# Substitutions in a minibinder against a Pam3 gp18 domain protein

The surface covered by this binder combined a hydrophobic patch, spread over strands and loops, with charged and polar residues and the target's N-terminus. The target was a cyanophage baseplate Pam3 plug gp18 domain-containing protein from Halobacteriales, or possibly one domain of it.

Target sequence: MTVETIPIPTEKAKRKEPIRLETTELDAWPGHRFEIRFDWNGQLDRWVLRLTHVETGREFVRAPACLMREYALDPYVTFVLFDPANQAERVTPENLGDGVELGVFPGPGGGS

Starting minibinder, 85 residues: SDSIFDADGNLKKSKEQREQFKKLFKIFKKAIVDEGLVKTKEDFNRLFNEQMKGYSEEERRYFKLHLILDFSKDFPFDAVDLLEQ

Predicted starting complex, target first:
């Protein structure tokens, strides 16, 4: 099992609009769905990331969106924001979905 | 020790760290993609431990994660297993 990436709508990101995504057929944890939200916080000048396991309704993550941080939804999956070009230092409206990608892979003990 | 993250959790690398990681990335890309020298998790761990000697645990975790994210489809084994070691 490899790392999967979740497409992020760049137009909404550039406009600082709320982004709401729901995963489908993940290889990382088959049969489960995860809601992904990005909300721009103008006071903090940052995106806030929220991650929810759909089937249980449990919100695992509500935190600033940072590069190379492991956002664990144990025991299911881990999400990571990363820049494959290794140029960015933070997640911005200009780079979210456009340079900065959202990856997902199995959590500890997942895939067993 | 110097963290690669600032107090707000943003990624922040010194110029020296950027150059060091750029050189390391080229070494690993060549070994993994160009030459196919990493055929097992043990091959990866041997190369990784050799090349990352002297780096902090934070730097090692960051760089290992970076390699996994970039090369997960190039390894002939499940790259995510590297995080459980």
């Amino acid at each position: 099992m490899t790392v999967e990436t979740i497409p992020i709508p760049t137009e909404k990101a550039k406009r600082k609009e709320p982004i709401r995504l729901e995963t489908t057929e993940l290889d990382a944890w088959p049969g489960h769905r995860f809601e992904i939200r990005f909300d721009w916080n103008g006071q903090l000048d940052r995106w806030v990331l929220r991650l929810t396991h759909v089937e249980t309704g449990r919100e695992f993550v509500r935190a600033p969106a940072c590069l190379m941080r492991e956002y664990a939804l144990d025991p299911y999956v881990t999400f990571v924001l990363f820049d494959p070009a290794n140029q960015a230092e933070r997640v911005t409206p200009e780079n979210l979905g456009d340079g900065v990608e959202l990856g997902v892979f199995p959590g500890p003990g997942g895939g067993s | 020790s110097d963290s690669i993250f600032d107090a707000d959790g943003n990624l922040k690398k010194s110029k020296e760290q950027r150059e060091q990681f750029k050189k390391l990335f080229k070494i690993f890309k060549k070994a993994i993609v160009d030459e196919g020298l990493v055929k097992t998790k043990e091959d990866f761990n041997r190369l990784f431990n050799e090349q990352m000697k002297g780096y902090s645990e934070e730097e090692r975790r960051y760089f290992k994660l970076h390699l996994i994210l970039d090369f997960s489809k190039d390894f002939p084994f499940d790259a995510v297993d590297l995080l459980e070691q």

Every structure and binding effect described here was computed, not measured.

At the start, the binder's third helix laid L65 and L69 against target M68, V80 and their neighbours. A binder loop carrying F5, D8, N10 and L11 reached target R46, M68 and E89, among others, while the fourth helix rested on target F105. Each trial altered the working design, the best so far, and was compared with it.

## Trial 1: F5Y and I68R

With F5Y and I68R, the binder was predicted to bind far worse. Loop residue F5 had rested on target M68; tyrosine instead lay against target C66 and R69 and hydrogen-bonded to the nearby backbone. On helix 3, I68 had only grazed target V3, whereas arginine reached target F105. Binder L83 lost its own contact with F105, and binder N10 and R61 lost polar links, so the new contacts may have come at the expense of better ones.

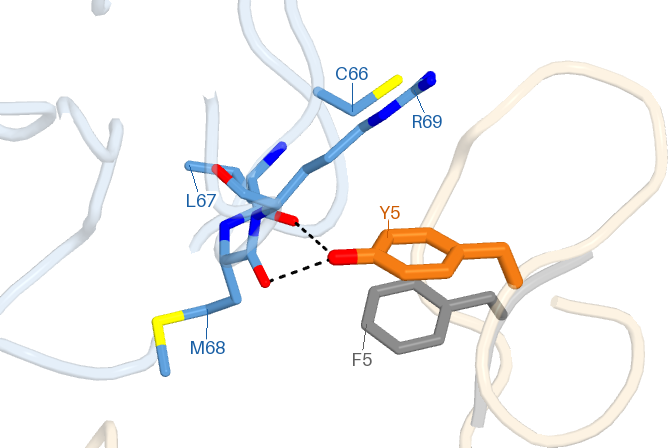
Binder F5Y, with the old side chain gray, the new one orange, and target C66, L67, M68 and R69 blue. Here and below, any dashes link polar atoms that lie close in one sampled model; a bond that most other predictions lack is treated as absent in the text.

## Trial 2: L65R and V80S

Binder substitutions L65R and V80S together ranked far lower. L65 had nestled among target M68, E70, V80 and F105, and the binder's V80, on helix 4, had touched target F105 and P106. The variant could not be placed reliably. Losing hydrophobic packing was a plausible cause, though neither substitution was tested alone.

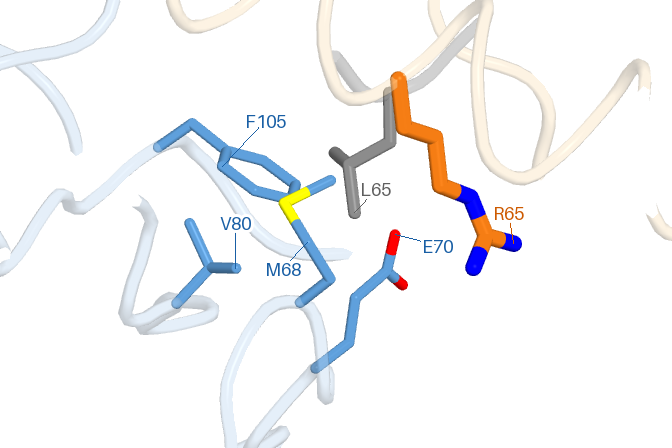
Binder L65R with target M68, E70, V80 and F105.

## Trial 3: N10Q

N10Q ranked lower. The loop asparagine had hydrogen-bonded to target R46 and leaned on target R90. Glutamine touched both arginines without making that bond, suggesting that its extra methylene put the amide out of position.

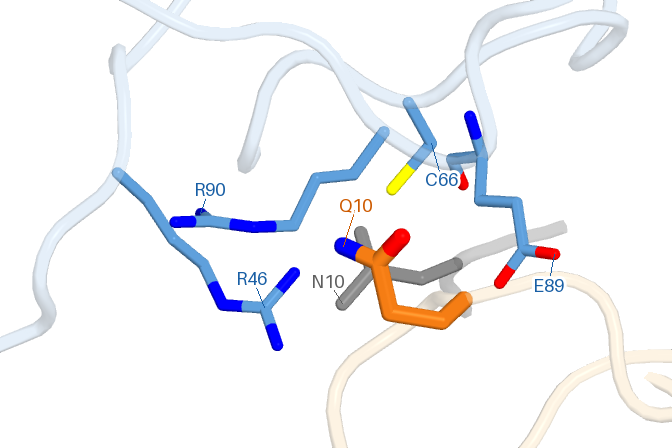
Binder N10Q with target R46, C66, E89 and R90.

## Trial 4: D8G

The D8G variant was predicted to bind worse. Glycine kept this loop position's backbone hydrogen bond to target R46, but binder N10 lost its bond to that arginine and binder L11 left target L67. Glycine's flexibility may have loosened the loop.

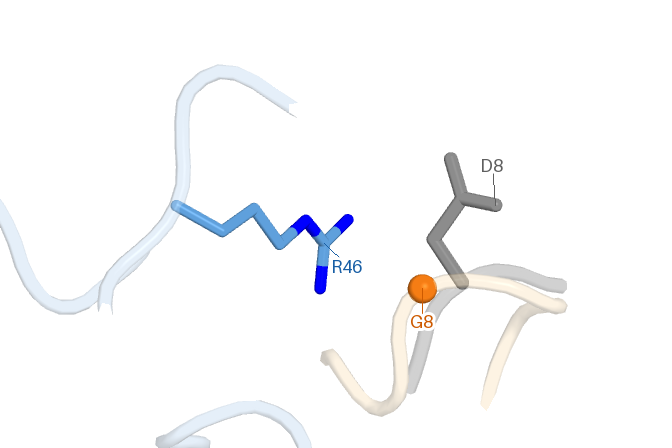
Binder D8G with target R46.

## Trial 5: D78N

D78N ranked higher and entered the working design. The aspartate, in the loop before helix 4, had touched target M1 and hydrogen-bonded to its backbone. Asparagine lay against target T2, as binder V80 now did too. Removing a charge while keeping the size may have suited the target's N-terminal segment.

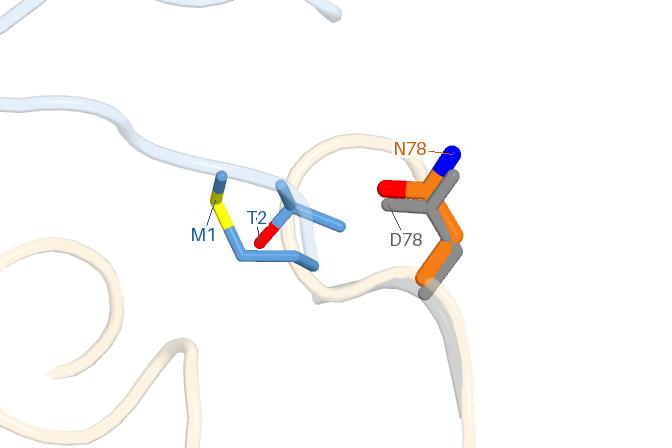
Binder D78N with target M1 and T2.

## Trial 6: N78Q

Predicted binding became far worse with N78Q. Glutamine touched target M1 in place of T2, and target T2 exchanged binder V80 for binder S72. Both amides are neutral, so length probably mattered, although these small rearrangements did not explain so large a drop.

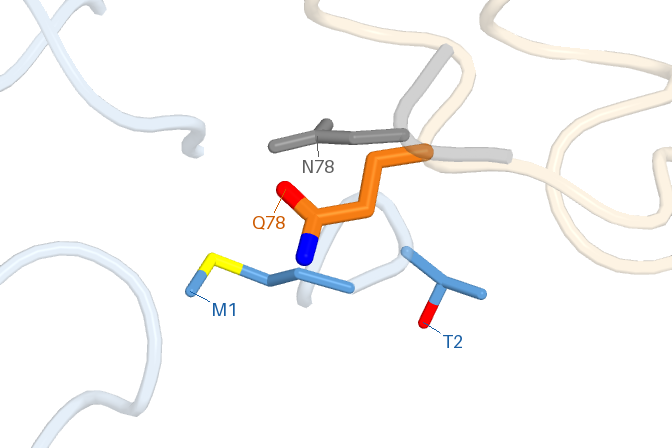
Binder N78Q with target M1 and T2.

## Trial 7: E84Y

E84Y was predicted to bind better and was carried forward alongside D78N. The glutamate on helix 4 had made no lasting contact. Tyrosine lay along target P106, G107 and P108 and hydrogen-bonded to the P106 backbone, although binder N78 left target T2. Proline rings and glycine backbone make a good bed for an aromatic ring, which probably contributed to the gain.

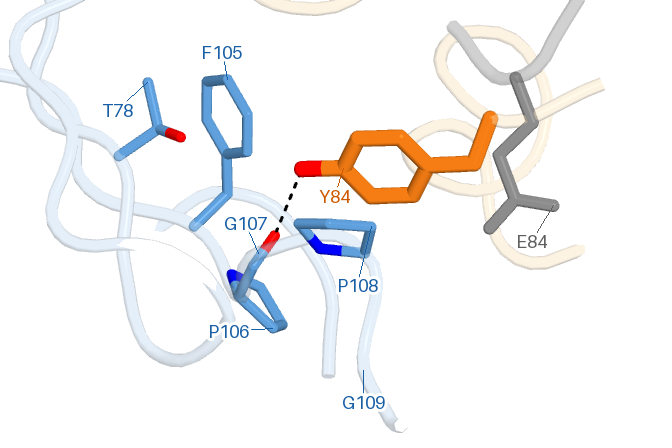
Binder E84Y with target T78, F105, P106, G107, P108 and G109.

## Trial 8: D70K

D70K left the ranking about the same and was not kept. On helix 3, aspartate had only brushed target F82 and P84, while lysine hydrogen-bonded to the P84 backbone. Such a bond may gain little when it merely replaces bonds to water.

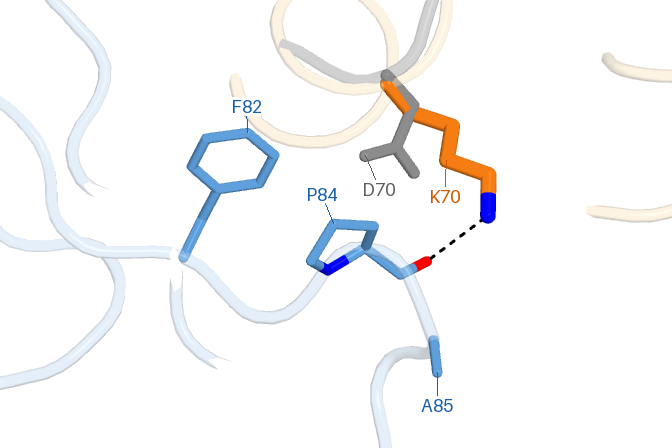
Binder D70K with target F82, P84 and A85.

## Trial 9: G9S

The design carrying G9S ranked far lower. Glycine had skimmed target C66 and R69; serine made no stable contact, and the binder shifted. Binder D8 and N10 lost their hydrogen bonds to target R46, and binder L11 left target L67. The loop may have needed a backbone shape or a close approach that only glycine readily allows.

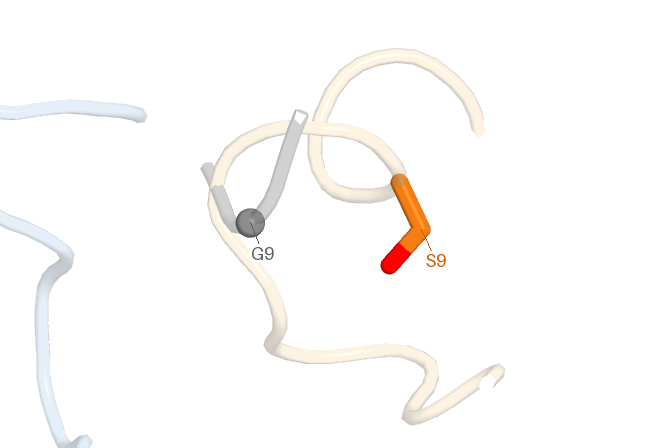
Binder G9S, with the old binder laid onto the new pose and no target residue near enough to draw.

## Trial 10: Y62V and N78F

Combining Y62V with N78F gave worse predicted binding. On helix 3, valine kept tyrosine's contact with target M68 but had no hydroxyl to bond with target N86. N78 had been touching target M1, whereas phenylalanine found no regular partner. Binder N10 and L11 also lost their hydrogen bonds to target R46 and E89, respectively. Either substitution could have been responsible.

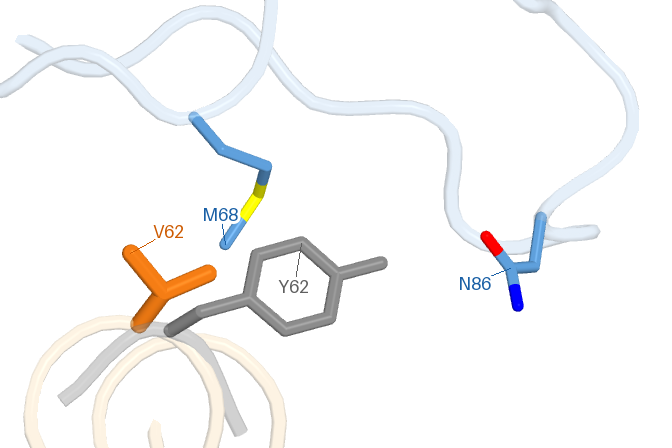
Binder Y62V with target M68 and N86.

## Trial 11: F5H and K73I

F5H and K73I together ranked lower. In the working design, F5 lay against target M68 and R69. Histidine kept R69 and bonded to the target's L67 backbone but gave up M68, perhaps a poor trade. On helix 3, lysine's faint contact with target T2 disappeared with isoleucine. Binder N10 again lost its bond to target R46.

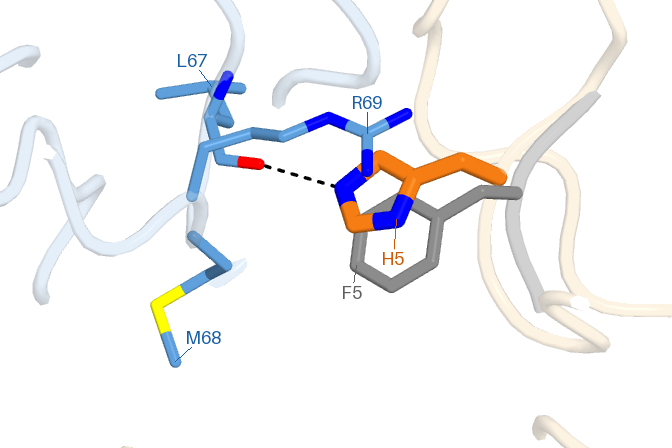
Binder F5H with target L67, M68 and R69.

## Trial 12: L11F

L11F was predicted to bind worse. Leucine had fitted against target L67 and E89, its backbone hydrogen-bonded to that of E89. Phenylalanine held none of these contacts, and the links from binder N10 to target R46 and from binder Y84 to target P106 lost a hydrogen bond and packing, respectively. The rigid ring probably fitted this loop site poorly.

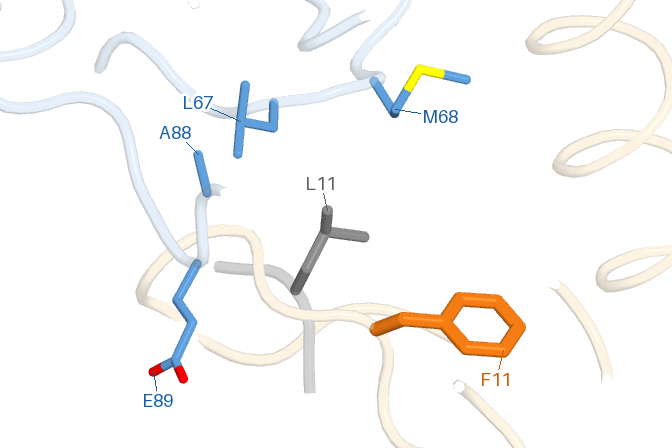
Binder L11F with target L67, M68, A88 and E89.

## Trial 13: L11M and S72M

With L11M and S72M, the design ranked far lower. On helix 3, methionine extended serine's contact with target V3 to target M1 and T2. In the loop, however, methionine lost leucine's hold on target L67 and E89. The salt bridge from binder R18 to target E89 also vanished, among other contacts. These losses may have outweighed the added packing.

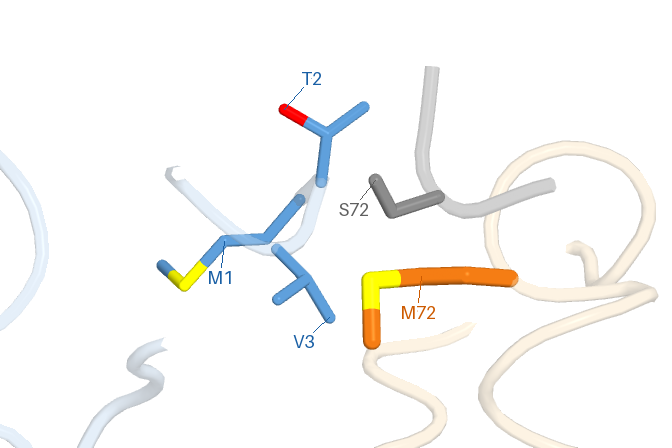
Binder S72M with target M1, T2 and V3.

## Trial 14: F5M and N78H

The pair F5M and N78H was predicted to bind far worse. Methionine did not maintain phenylalanine's contacts with target M68 and R69. Histidine, like asparagine, touched target M1, and it added a bond to that backbone. Binder D8 and N10 traded their hydrogen bonds to target R46 for other contacts, including a salt bridge from D8 to that arginine. F5 may have helped organize the loop, but its effect was not isolated.

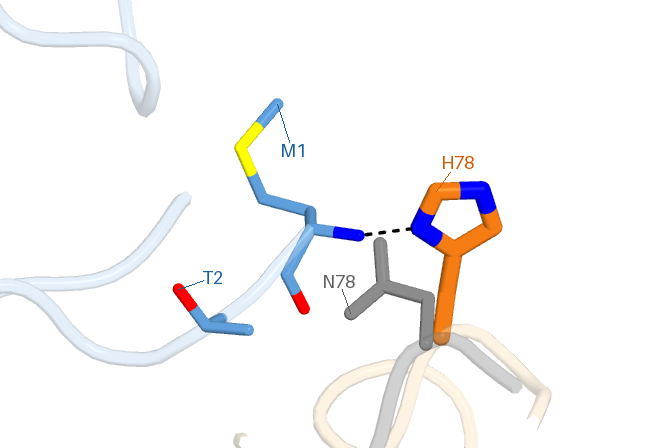
Binder N78H with target M1 and T2.

## Trial 15: L11Y and L83F

L11Y with L83F ranked lower. Like the other replacements for L11, tyrosine lost target L67 and E89, and binder N10 no longer bonded to target R46. On helix 4, phenylalanine retained leucine's contact with target F105 and added target E70. The loop seemed the likelier source of the decline.

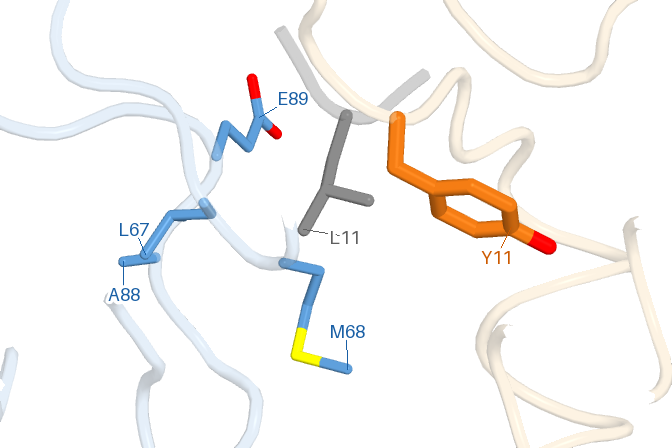
Binder L11Y with target L67, M68, A88 and E89.

## Trial 16: I68V and D70N

I68V and D70N, both on helix 3, were together predicted to bind better and were kept. Valine only grazed target V3, as isoleucine had. Asparagine settled against target P84, which aspartate had scarcely reached. A neutral amide may be easier to place beside proline than a carboxylate, but the gain could only be assigned to the pair.

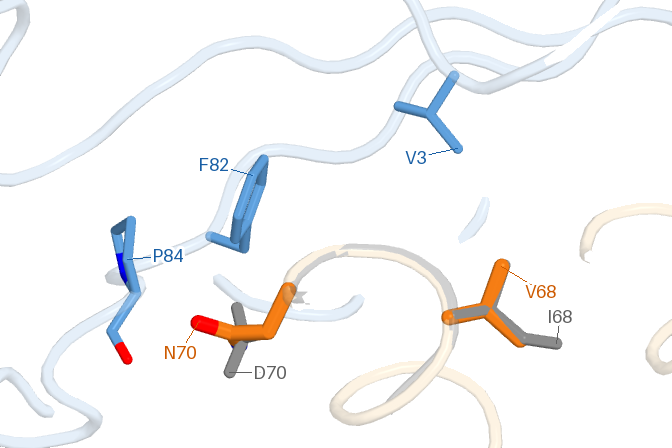
Binder D70N and I68V with target V3, F82 and P84.

## The resulting design

The best design carried I68V, D70N, D78N and E84Y. It ranked far higher than the start, and its interface was predicted with confidence.

Final sequence: SDSIFDADGNLKKSKEQREQFKKLFKIFKKAIVDEGLVKTKEDFNRLFNEQMKGYSEEERRYFKLHLVLNFSKDFPFNAVDLLYQ

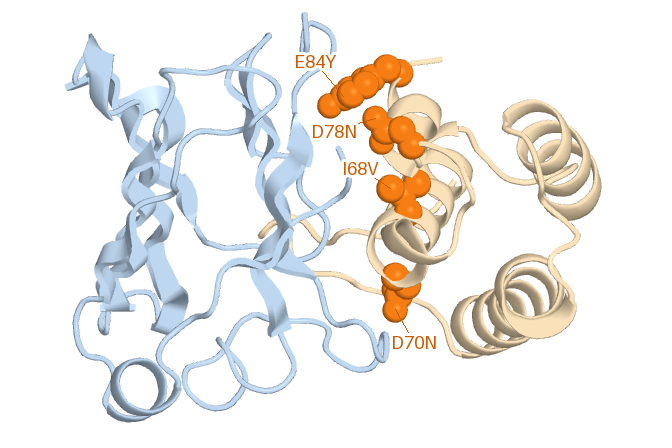
The whole final complex, with the target pale blue, the binder pale orange and side chains that differ from the start as orange spheres.

## What this target wants from a binder

The predictions favored a hydrophobic centre, with binder L65 and L69 covering target V3, M68, V80, F82 and F105, supported by binder V80 and L83. Around it, binder Y62 hydrogen-bonded to target N86, and binder R18 and R61 formed salt bridges with target E89 and E70, respectively. Several of these positions, including L69, were never varied, so their roles rested on the modelled contacts alone.

In the binder's early loop, the predictions favored the original set: phenylalanine at 5, aspartate at 8, glycine at 9, asparagine at 10 and leucine at 11. Every trial that altered this loop ranked lower and lost the hydrogen bond from position 10 to target R46.

The predicted gains came at the binder's margins: tyrosine at 84 along target P106 to P108, a short neutral amide at 78 by the target's N-terminus, and asparagine at 70 together with valine at 68. The results argued against glutamine at 78, aromatic rings at 11, and making binder positions 65 and 80 charged and polar together. Extra contacts did not by themselves improve predicted binding, particularly when the loop lost its hold.